# Editing a nanobody against an acyl carrier protein

The target was an acyl carrier protein from Actinomycetes: MTQMNDNAPATRTLREEELTARVKDTVIAVLELDISREQLTEDTSLYSSFLGMDSMTLLHLLVTLEQEFGIEIDDEDVMNAEMKKVGSLIDLVGRLVVRDGAR

The starting binder was this nanobody: QVKLQESGGGLVQPGESLTLSCAVSVRINSKSLLGWYRQAPGKQREMVASILVAVLTKYLDSVKGRFTVSRDNTKNTVKLQMNSLKPEDTAIYYCNANLYLGGERYEYWGQGTQVTVSS

Co-folded model of the target and the binder:
Amino acid sequence: MTQMNDNAPATRTLREEELTARVKDTVIAVLELDISREQLTEDTSLYSSFLGMDSMTLLHLLVTLEQEFGIEIDDEDVMNAEMKKVGSLIDLVGRLVVRDGAR
Amino acid sequence: QVKLQESGGGLVQPGESLTLSCAVSVRINSKSLLGWYRQAPGKQREMVASILVAVLTKYLDSVKGRFTVSRDNTKNTVKLQMNSLKPEDTAIYYCNANLYLGGERYEYWGQGTQVTVSS
């Protein structure tokens, strides 16, 4: 094993930042928001009037996230994640990527 | 080939309750948006309630607190509990489903069930 093992904080931090950026970009694209990913904070409520989330748009978002990350999002996953904030969605996707062996 | 079959409609007095049920002929899952719409004579069809992933529900403002939508994926059913019914709730109620089948989204409607609340 080399001393350049992936336990290095910068490597893990970059991967986590890449996933966060991809999730935020997906949310922005599906909801057609006119903002940058930096303006979409993790504390933003998924159901705030700012986002304009309706049921069809949420359906589209879930399907798009499955396709983007190669994951399967089940009822139990959504229920356990509580799906209230952008950060909760990022955490859910991160867990499913690990669970499903995805990228 | 996908069929939606409503049941549970009828004639009731104001203040009474009804439970509508909709049987879906294929398996429903987290990518199934299910809902209830209603149409009274001379009016446009309006969304009454919808449910996605068992926890995201939306309601028409005039029915909030009185109506509850729920689904049972094991029985492939969606239900509408209608409490404190009013004459203005009189309408034909339709089950609606948006389903992903083979990677494509399809919309389906039931035949409708009449709910009449005497005035």
């Amino acid at each position: 094993m080399t001393q350049m093992n992936d336990n290095a904080p910068a490597t893990r931090t970059l991967r986590e930042e890449e996933l966060t950026a991809r999730v935020k970009d997906t949310v922005i694209a599906v909801l057609e928001l006119d903002i940058s990913r930096e303006q979409l904070t993790e504390d933003t409520s998924l159901y705030s009037s700012f986002l304009g989330m309706d049921s069809m748009t949420l359906l589209h978002l879930l399907v798009t996230l499955e396709q983007e990350f190669g994951i399967e999002i089940d009822d139990e996953d959504v229920m356990n994640a509580e799906m209230k904030k952008v950060g909760s969605l990022i955490d859910l996707v991160g867990r499913l990527v690990v669970r499903d062996g995805a990228r | 080939q996908v069929k939606l079959q409503e049941s549970g409609g009828g004639l009731v007095q104001p203040g009474e309750s009804l439970t509508l049920s909709c049987a879906v002929s294929v398996r429903i899952n987290s990518k199934s948006l299910l809902g209830w719409y209603r149409q009274a004579p001379g009016k446009q069809r309006e969304m009454v309630a919808s449910i996605l992933v068992a926890v995201l529900t939306k309601y028409l403002d005039s029915v909030k607190g009185r109506f509850t939508v729920s689904r049972d994926n094991t029985k492939n059913t969606v239900k509408l509990q209608m409490n404190s019914l009013k004459p203005e709730d009189t309408a034909i109620y339709y089950c609606n489903a948006n389903l992903y089948l083979g990677g494509e989204r399809y919309e389906y409607w039931g035949q409708g069930t009449q709910v009449t609340v005497s005035s």

The site was mostly helical. Target residues M56, L58, L59, V63 and V78 offered a hydrophobic surface, with acidic E66, D74 and D75 alongside. The nanobody reached it with all three CDR loops and with framework residues R71 and N73, which formed a salt bridge and a hydrogen bond, respectively, with target D75. Numbering is sequential along each chain and follows no antibody scheme.

Nothing was measured in a lab: every structure and outcome was computed. Each step edited the best design so far, called the reference, and was compared with it.

## Step 1: K31R and N98D

The K31R and N98D variant was predicted to bind far worse than the reference, and could not be placed reliably. In CDR1, K31 had lain along target L59, V63 and E66, forming a salt bridge with E66 and a hydrogen bond to the I73 backbone. In CDR3, N98 had touched target M56. Arginine's broader tip or a new charge beside methionine could each have been responsible.

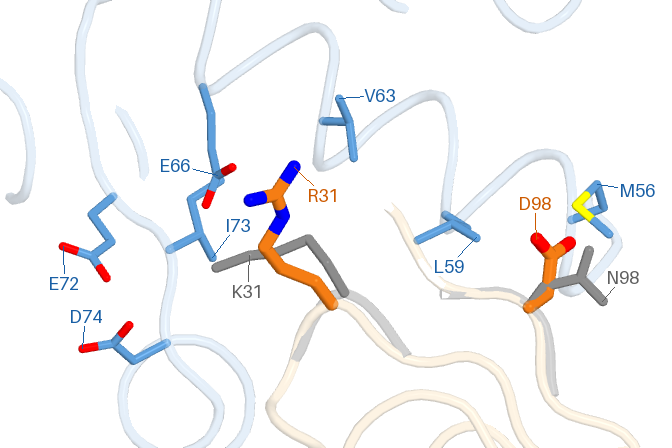
K31R and N98D, laid onto the earlier pose near target M56, E66 and I73, with old side chains gray, new ones orange and target residues blue. Here and below, any dashes link polar atoms that lie close in one sampled model; the discussion ignores those that don't recur across predictions.

## Step 2: S30E and R105K

The binder with S30E and R105K was expected to bind far less tightly, and its position was uncertain. S30, in CDR1, had sat against target D74 and D75, hydrogen bonding to the I73 backbone and, through its own backbone, to D75. R105, in CDR3, had touched target M56. Glutamate beside two aspartates plausibly caused repulsion, though the lysine may have contributed.

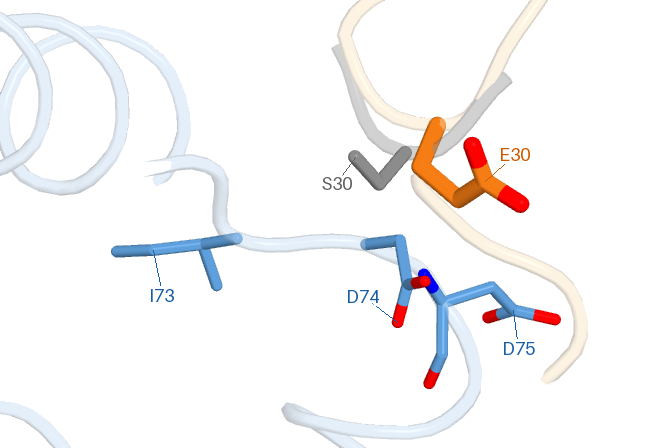
S30E beside target I73, D74 and D75.

## Step 3: N98S

Carrying N98S alone, the binder fell far below the reference in predicted binding, with no dependable pose. Losing asparagine's contact with target M56 hardly explains so large an effect. The amide may also have supported the shape of CDR3.

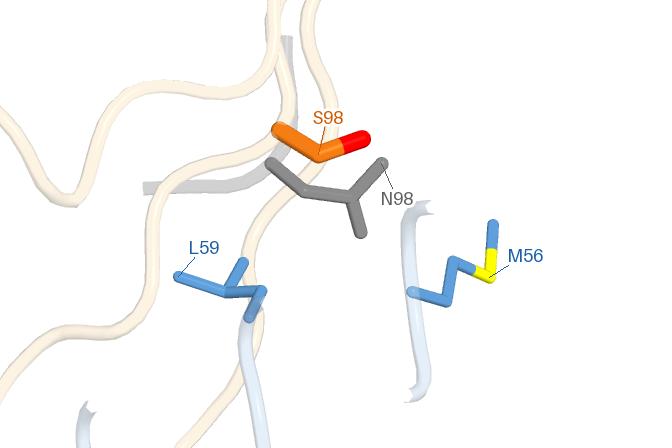
N98S near target M56 and L59.

## Step 4: L52F and Y100F

With L52F and Y100F, modelled binding got far worse and the arrangement of the complex became unclear. L52, in CDR2, had nestled against target L58 and L59, while Y100, in CDR3, covered target L59 and V63. Both replacements were hydrophobic, so the cost presumably came from the added bulk at 52, the missing hydroxyl at 100, or both.

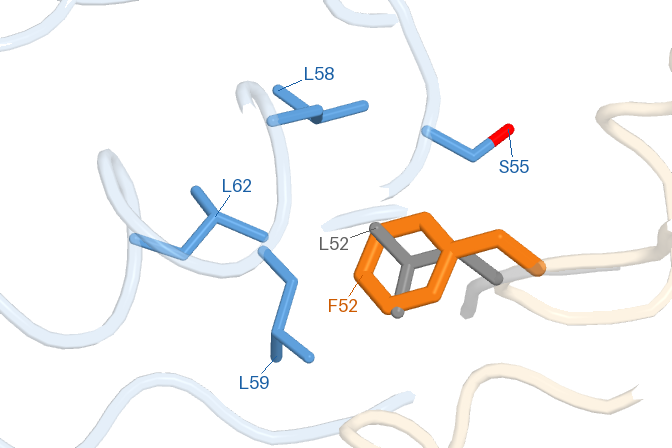
L52F among target S55, L58, L59 and L62.

## Step 5: V53Q and Y100F

V53Q with Y100F sharply lowered predicted affinity, leaving no trustworthy pose. V53, in CDR2, had rested against target V78, and a longer, polar glutamine may have suited that neighbour poorly. Because Y100F appeared in both this pair and the last, it could also have explained either loss.

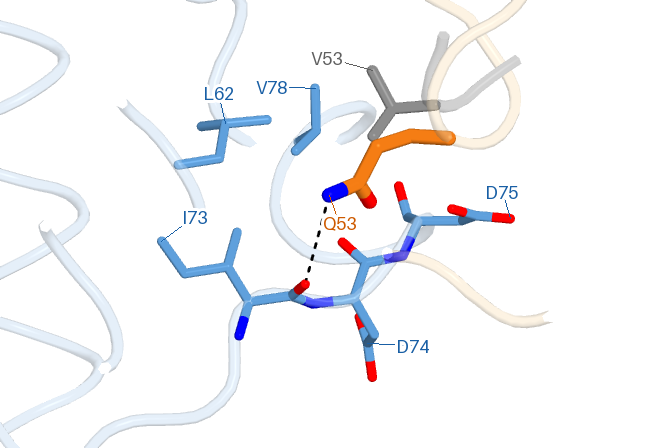
V53Q near target L62, D75 and V78.

## Step 6: V53I and Y100R

The V53I and Y100R variant came out far weaker in the prediction and found no settled position. Isoleucine added a carbon where valine had met target V78, and arginine put a charge where tyrosine had covered target L59 and V63. Crowding and the lost ring were both possible causes.

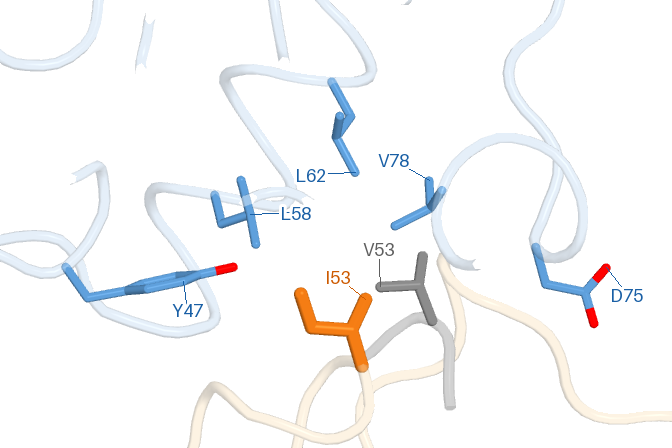
V53I near target L58, D75 and V78.

## Step 7: S30V and L33I

The binder with S30V and L33I was expected to bind less tightly, a plain loss but milder than the earlier ones. Its pose was also doubtful. Valine lacked serine's hydroxyl and needed more room beside target I73, D74 and D75. Isoleucine moved the branch point of L33, the CDR1 residue that had met target S55 and M56. Either change could have spoiled the fit.

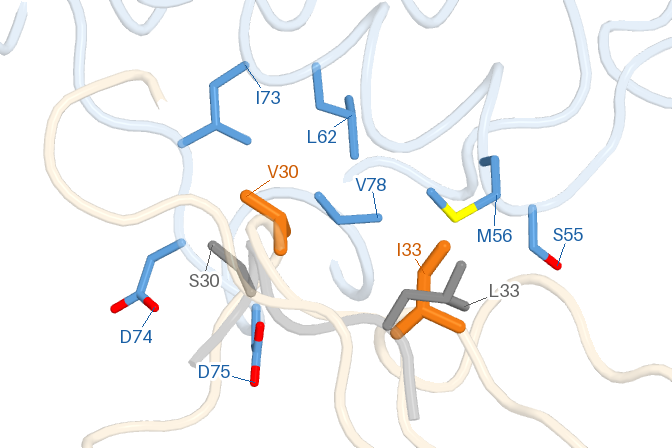
S30V and L33I near target S55, M56, D74 and D75.

## Step 8: L52F

Carrying only L52F, the binder was predicted to bind far worse, again without a reliable pose. This edit could therefore have accounted for step 4 by itself. The space against target L58 and L59 seemed to suit leucine better than a broad, rigid ring.

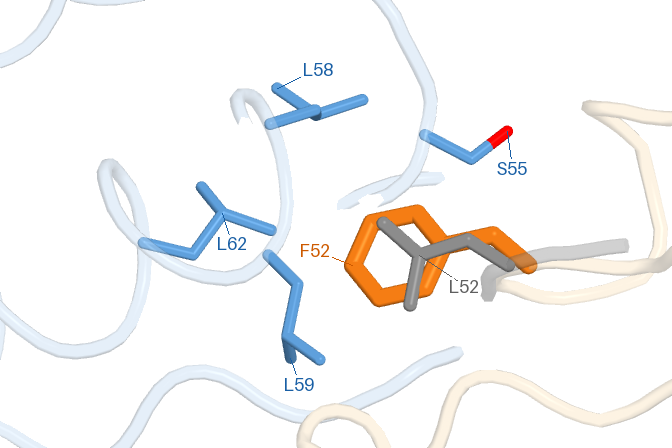
L52F, made alone, beside target L58, L59 and L62.

## Step 9: K31L

With K31L, computed binding dropped steeply and no clear placement emerged. Leucine could in principle touch target L59 and V63, but could form neither the salt bridge with E66 nor the side-chain hydrogen bond to I73. Lysine apparently served two purposes, laying its carbon chain over hydrophobic surface and delivering its amine to polar partners.

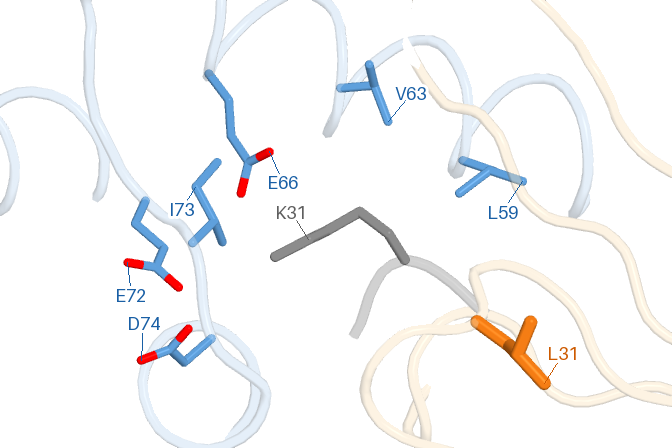
K31L, laid onto the earlier pose, near target L59, V63, E66 and I73.

## Step 10: S30R

S30R plainly lowered predicted affinity and left the pose in doubt. A positive charge might seem a good match for target D74 and D75, which serine had touched. Yet glutamate, valine and arginine had now all appeared here in weaker designs, suggesting that size mattered more than charge. The starting design remained the reference.

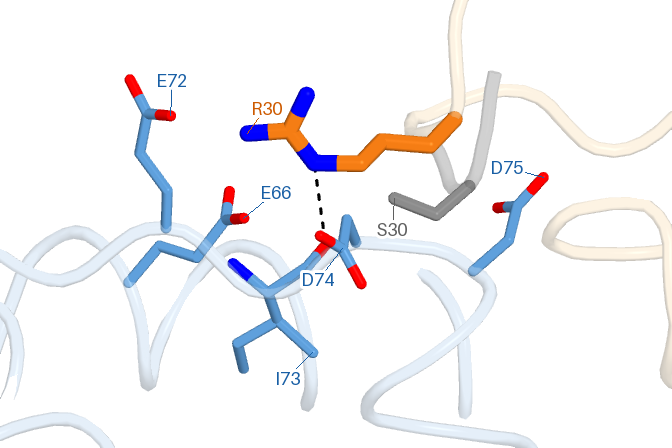
S30R near target E72, I73, D74 and D75.

## Step 11: S30A and A54P

The S30A and A54P variant was predicted to bind better and became the reference. A30 gave up the hydrogen bond to target I73 but kept its backbone bond to D75, and touched D75 and V78. Position 54, in CDR2, had no consistent target contact before or after, though proline may have stiffened the loop.

Nearby, binder L52 gained contact with target S55, binder V53 with target L58, and binder L56 with target M53. Binder R71 lost its salt bridge with target D75. The interface seemed to have resettled, and neither edit could be credited alone.

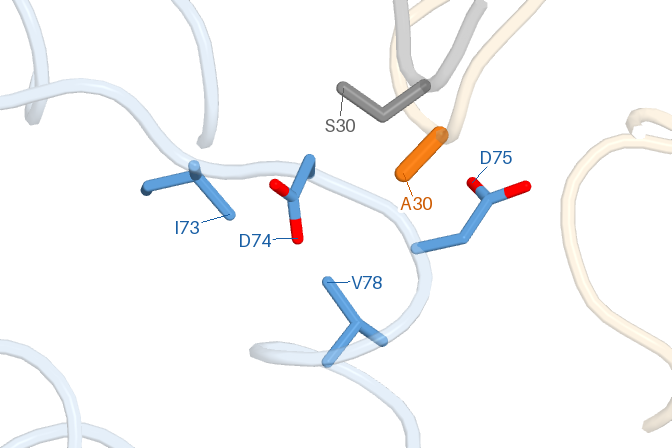
S30A beside target I73, D74, D75 and V78.

## Step 12: N29D and Y100Q

The binder with N29D and Y100Q was expected to bind far less tightly than the new reference. N29, in CDR1, had only grazed target D75, and aspartate placed a like charge close to it. Q100 merely brushed target V63, where tyrosine had covered both L59 and V63. Binder R105 picked up target L59, while binder L33 lost target S55. Repulsion and reduced hydrophobic cover probably outweighed that gain, in unknown proportions.

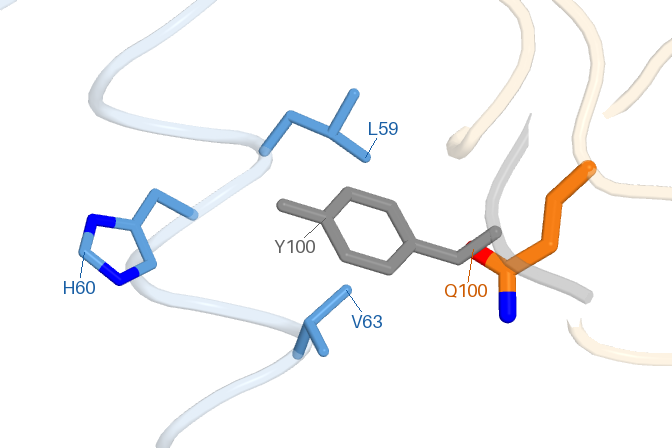
Y100Q near target L59, H60 and V63.

## Step 13: V53G

Carrying V53G, the binder was predicted to bind better than the reference, and replaced it. Valine had been touching target L58, whereas glycine only skimmed target D75. However, binder P54 now met target D75 and V78, and binder A30 shifted its side-chain contact from D75 to D74. Binder L52 lost target S55, and binder V55 lost target Y47.

Removing the side chain probably let CDR2 settle with its proline against the target. That reading also fits the weaker designs with larger residues at 53, although those carried second edits.

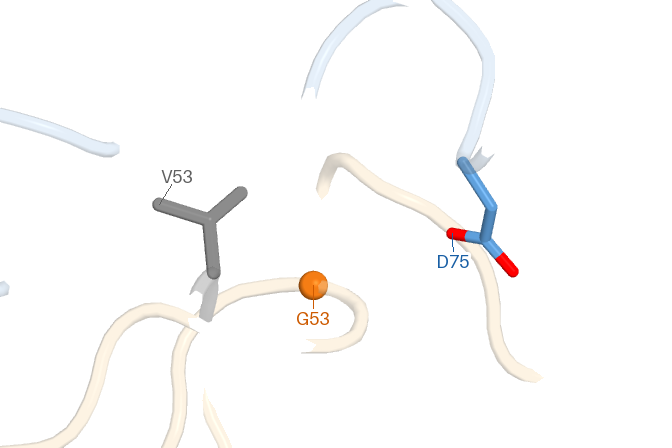
V53G near target D75, with the old binder laid onto the new pose.

## Step 14: L56I and R105Y

With L56I and R105Y, modelled binding improved, and both edits were carried forward. In CDR2, L56 had been touching target V78, while I56 reached Y47, L58, V78 and M83. R105 had met only target M56, while Y105 spread over M56, L59, H60 and V63 and hydrogen bonded to H60. Binder Y100 gave up target L59 and gained a hydrogen bond to Q67.

Both new side chains covered more of a largely hydrophobic surface, a likely source of the gain, but neither was tested alone.

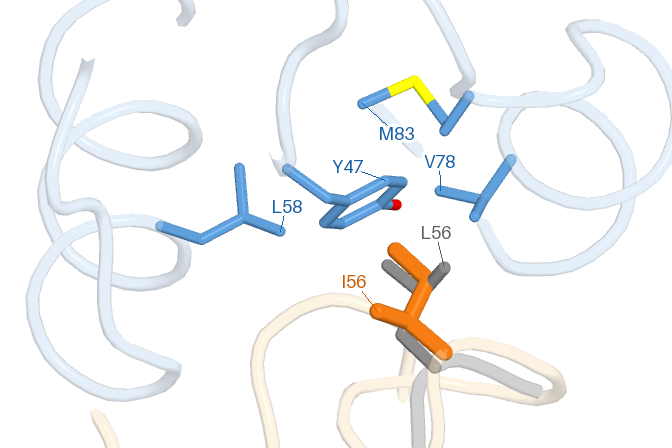
L56I among target Y47, L58, V78 and M83.

## Step 15: L52F

On this reference, L52F greatly lowered predicted affinity. Phenylalanine kept leucine's contacts with target L58 and L59 and added L62, but binder I56 lost target V78 and binder Y105 lost target M56. The ring may have wedged its neighbours away, so extra contact at one position came at a cost to the wider interface.

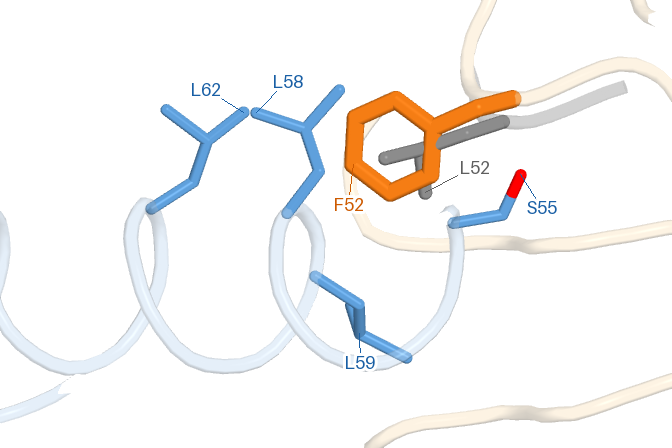
L52F against target L58, L59 and L62.

## Step 16: L52Y and P54M

The L52Y and P54M variant was predicted to bind far worse and had no reliable placement. Tyrosine brought another ring to target L58 and L59. Flexible methionine replaced a proline that by now lay against target D75, V78 and M79. The phenylalanine results made the ring a suspect, but the proline's loss could also have mattered.

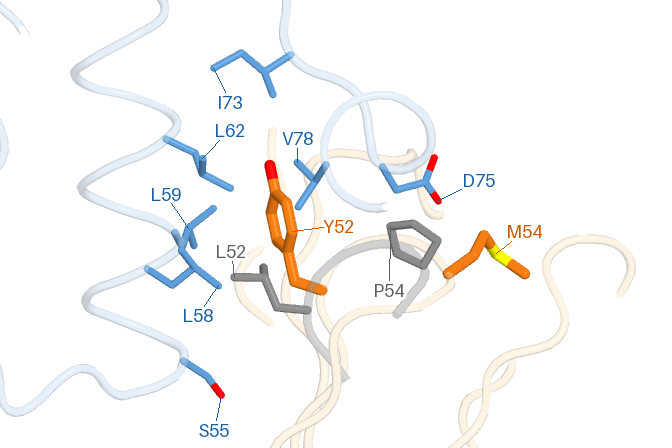
L52Y and P54M near target L58, L59, D75 and V78.

## Step 17: L52R and Y100S

The binder with L52R and Y100S was expected to bind far less tightly, and its pose was unresolved. Arginine brought length and charge to hydrophobic target L58 and L59. Serine was probably too short to keep tyrosine's contact with target V63 or its hydrogen bond to Q67. The two effects could not be separated.

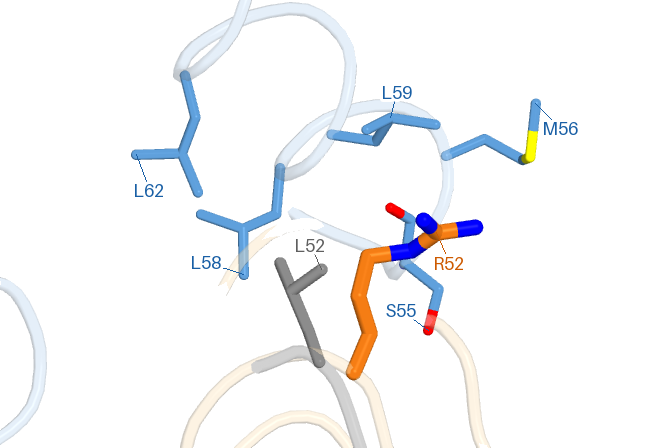
L52R near target S55, M56, L58 and L59.

## Step 18: L33S

Carrying L33S, the binder fell far behind the reference in predicted binding and could not be positioned with confidence. Leucine had rested against target S55 and M56. A small, polar serine likely left that spot poorly covered.

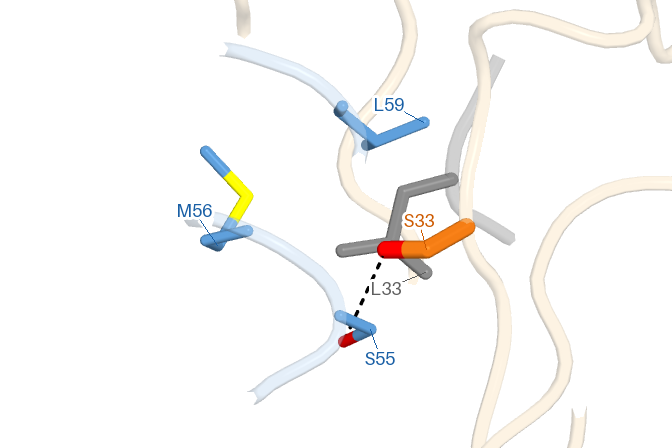
L33S near target S55, M56 and L59.

## Step 19: A30K

With A30K, computed binding got far worse and no convincing pose remained. Alanine had sat against target D74, with its backbone hydrogen bonded to D75. As with arginine, a complementary charge apparently could not make up for a long side chain so close to the target.

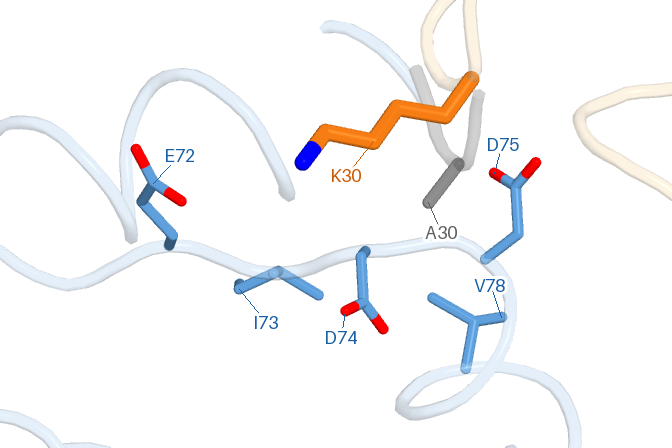
A30K near target I73, D74 and D75.

## The resulting design

The best design came from step 14 and carried S30A, V53G, A54P, L56I and R105Y: QVKLQESGGGLVQPGESLTLSCAVSVRINAKSLLGWYRQAPGKQREMVASILGPVITKYLDSVKGRFTVSRDNTKNTVKLQMNSLKPEDTAIYYCNANLYLGGEYYEYWGQGTQVTVSS

It was predicted to bind far better than the start, with a confidently modelled interface that again included the salt bridge from binder R71 to target D75.

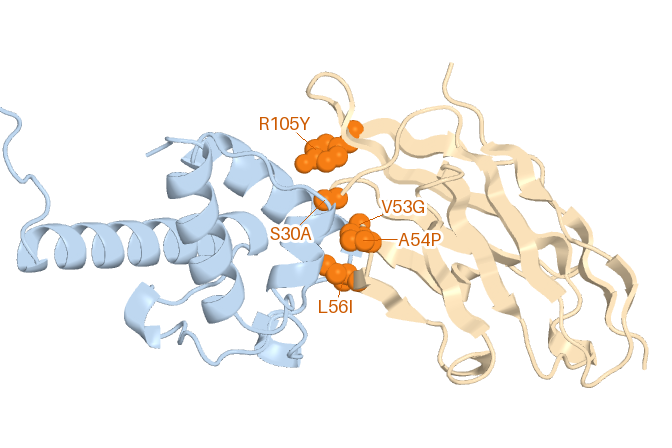
The whole final complex, with the target pale blue, the binder pale orange and side chains that differ from the start as orange spheres.

## What this target wants from a binder

The predictions favored well-fitted hydrophobic side chains over the helical surface: leucine at binder 33 against target S55 and M56, and leucine at 52 against L58 and L59. The best design extended this cover with isoleucine at 56, toward target Y47, V78 and M83, and tyrosine at 105, across M56, L59, H60 and V63, though these were supported only as a pair. Binder N98 was worth keeping, as apparently was Y100, which was never changed alone.

Along the acidic edge, they favored binder K31 reaching target E66 and the I73 backbone, with a small residue at 30 beside D74 and D75. Binder R71 and N73 also held D75 but were not varied. In CDR2, glycine at 53 next to proline at 54 seemed to let the loop lie against target D75, V78 and M79.

The predictions argued against larger side chains at 30 whatever their charge, aromatic rings or arginine at 52, serine at 33 or 98, and leucine at 31. On the weaker evidence of paired edits, they also disfavored added bulk at 53 and acidic residues close to target D74 and D75.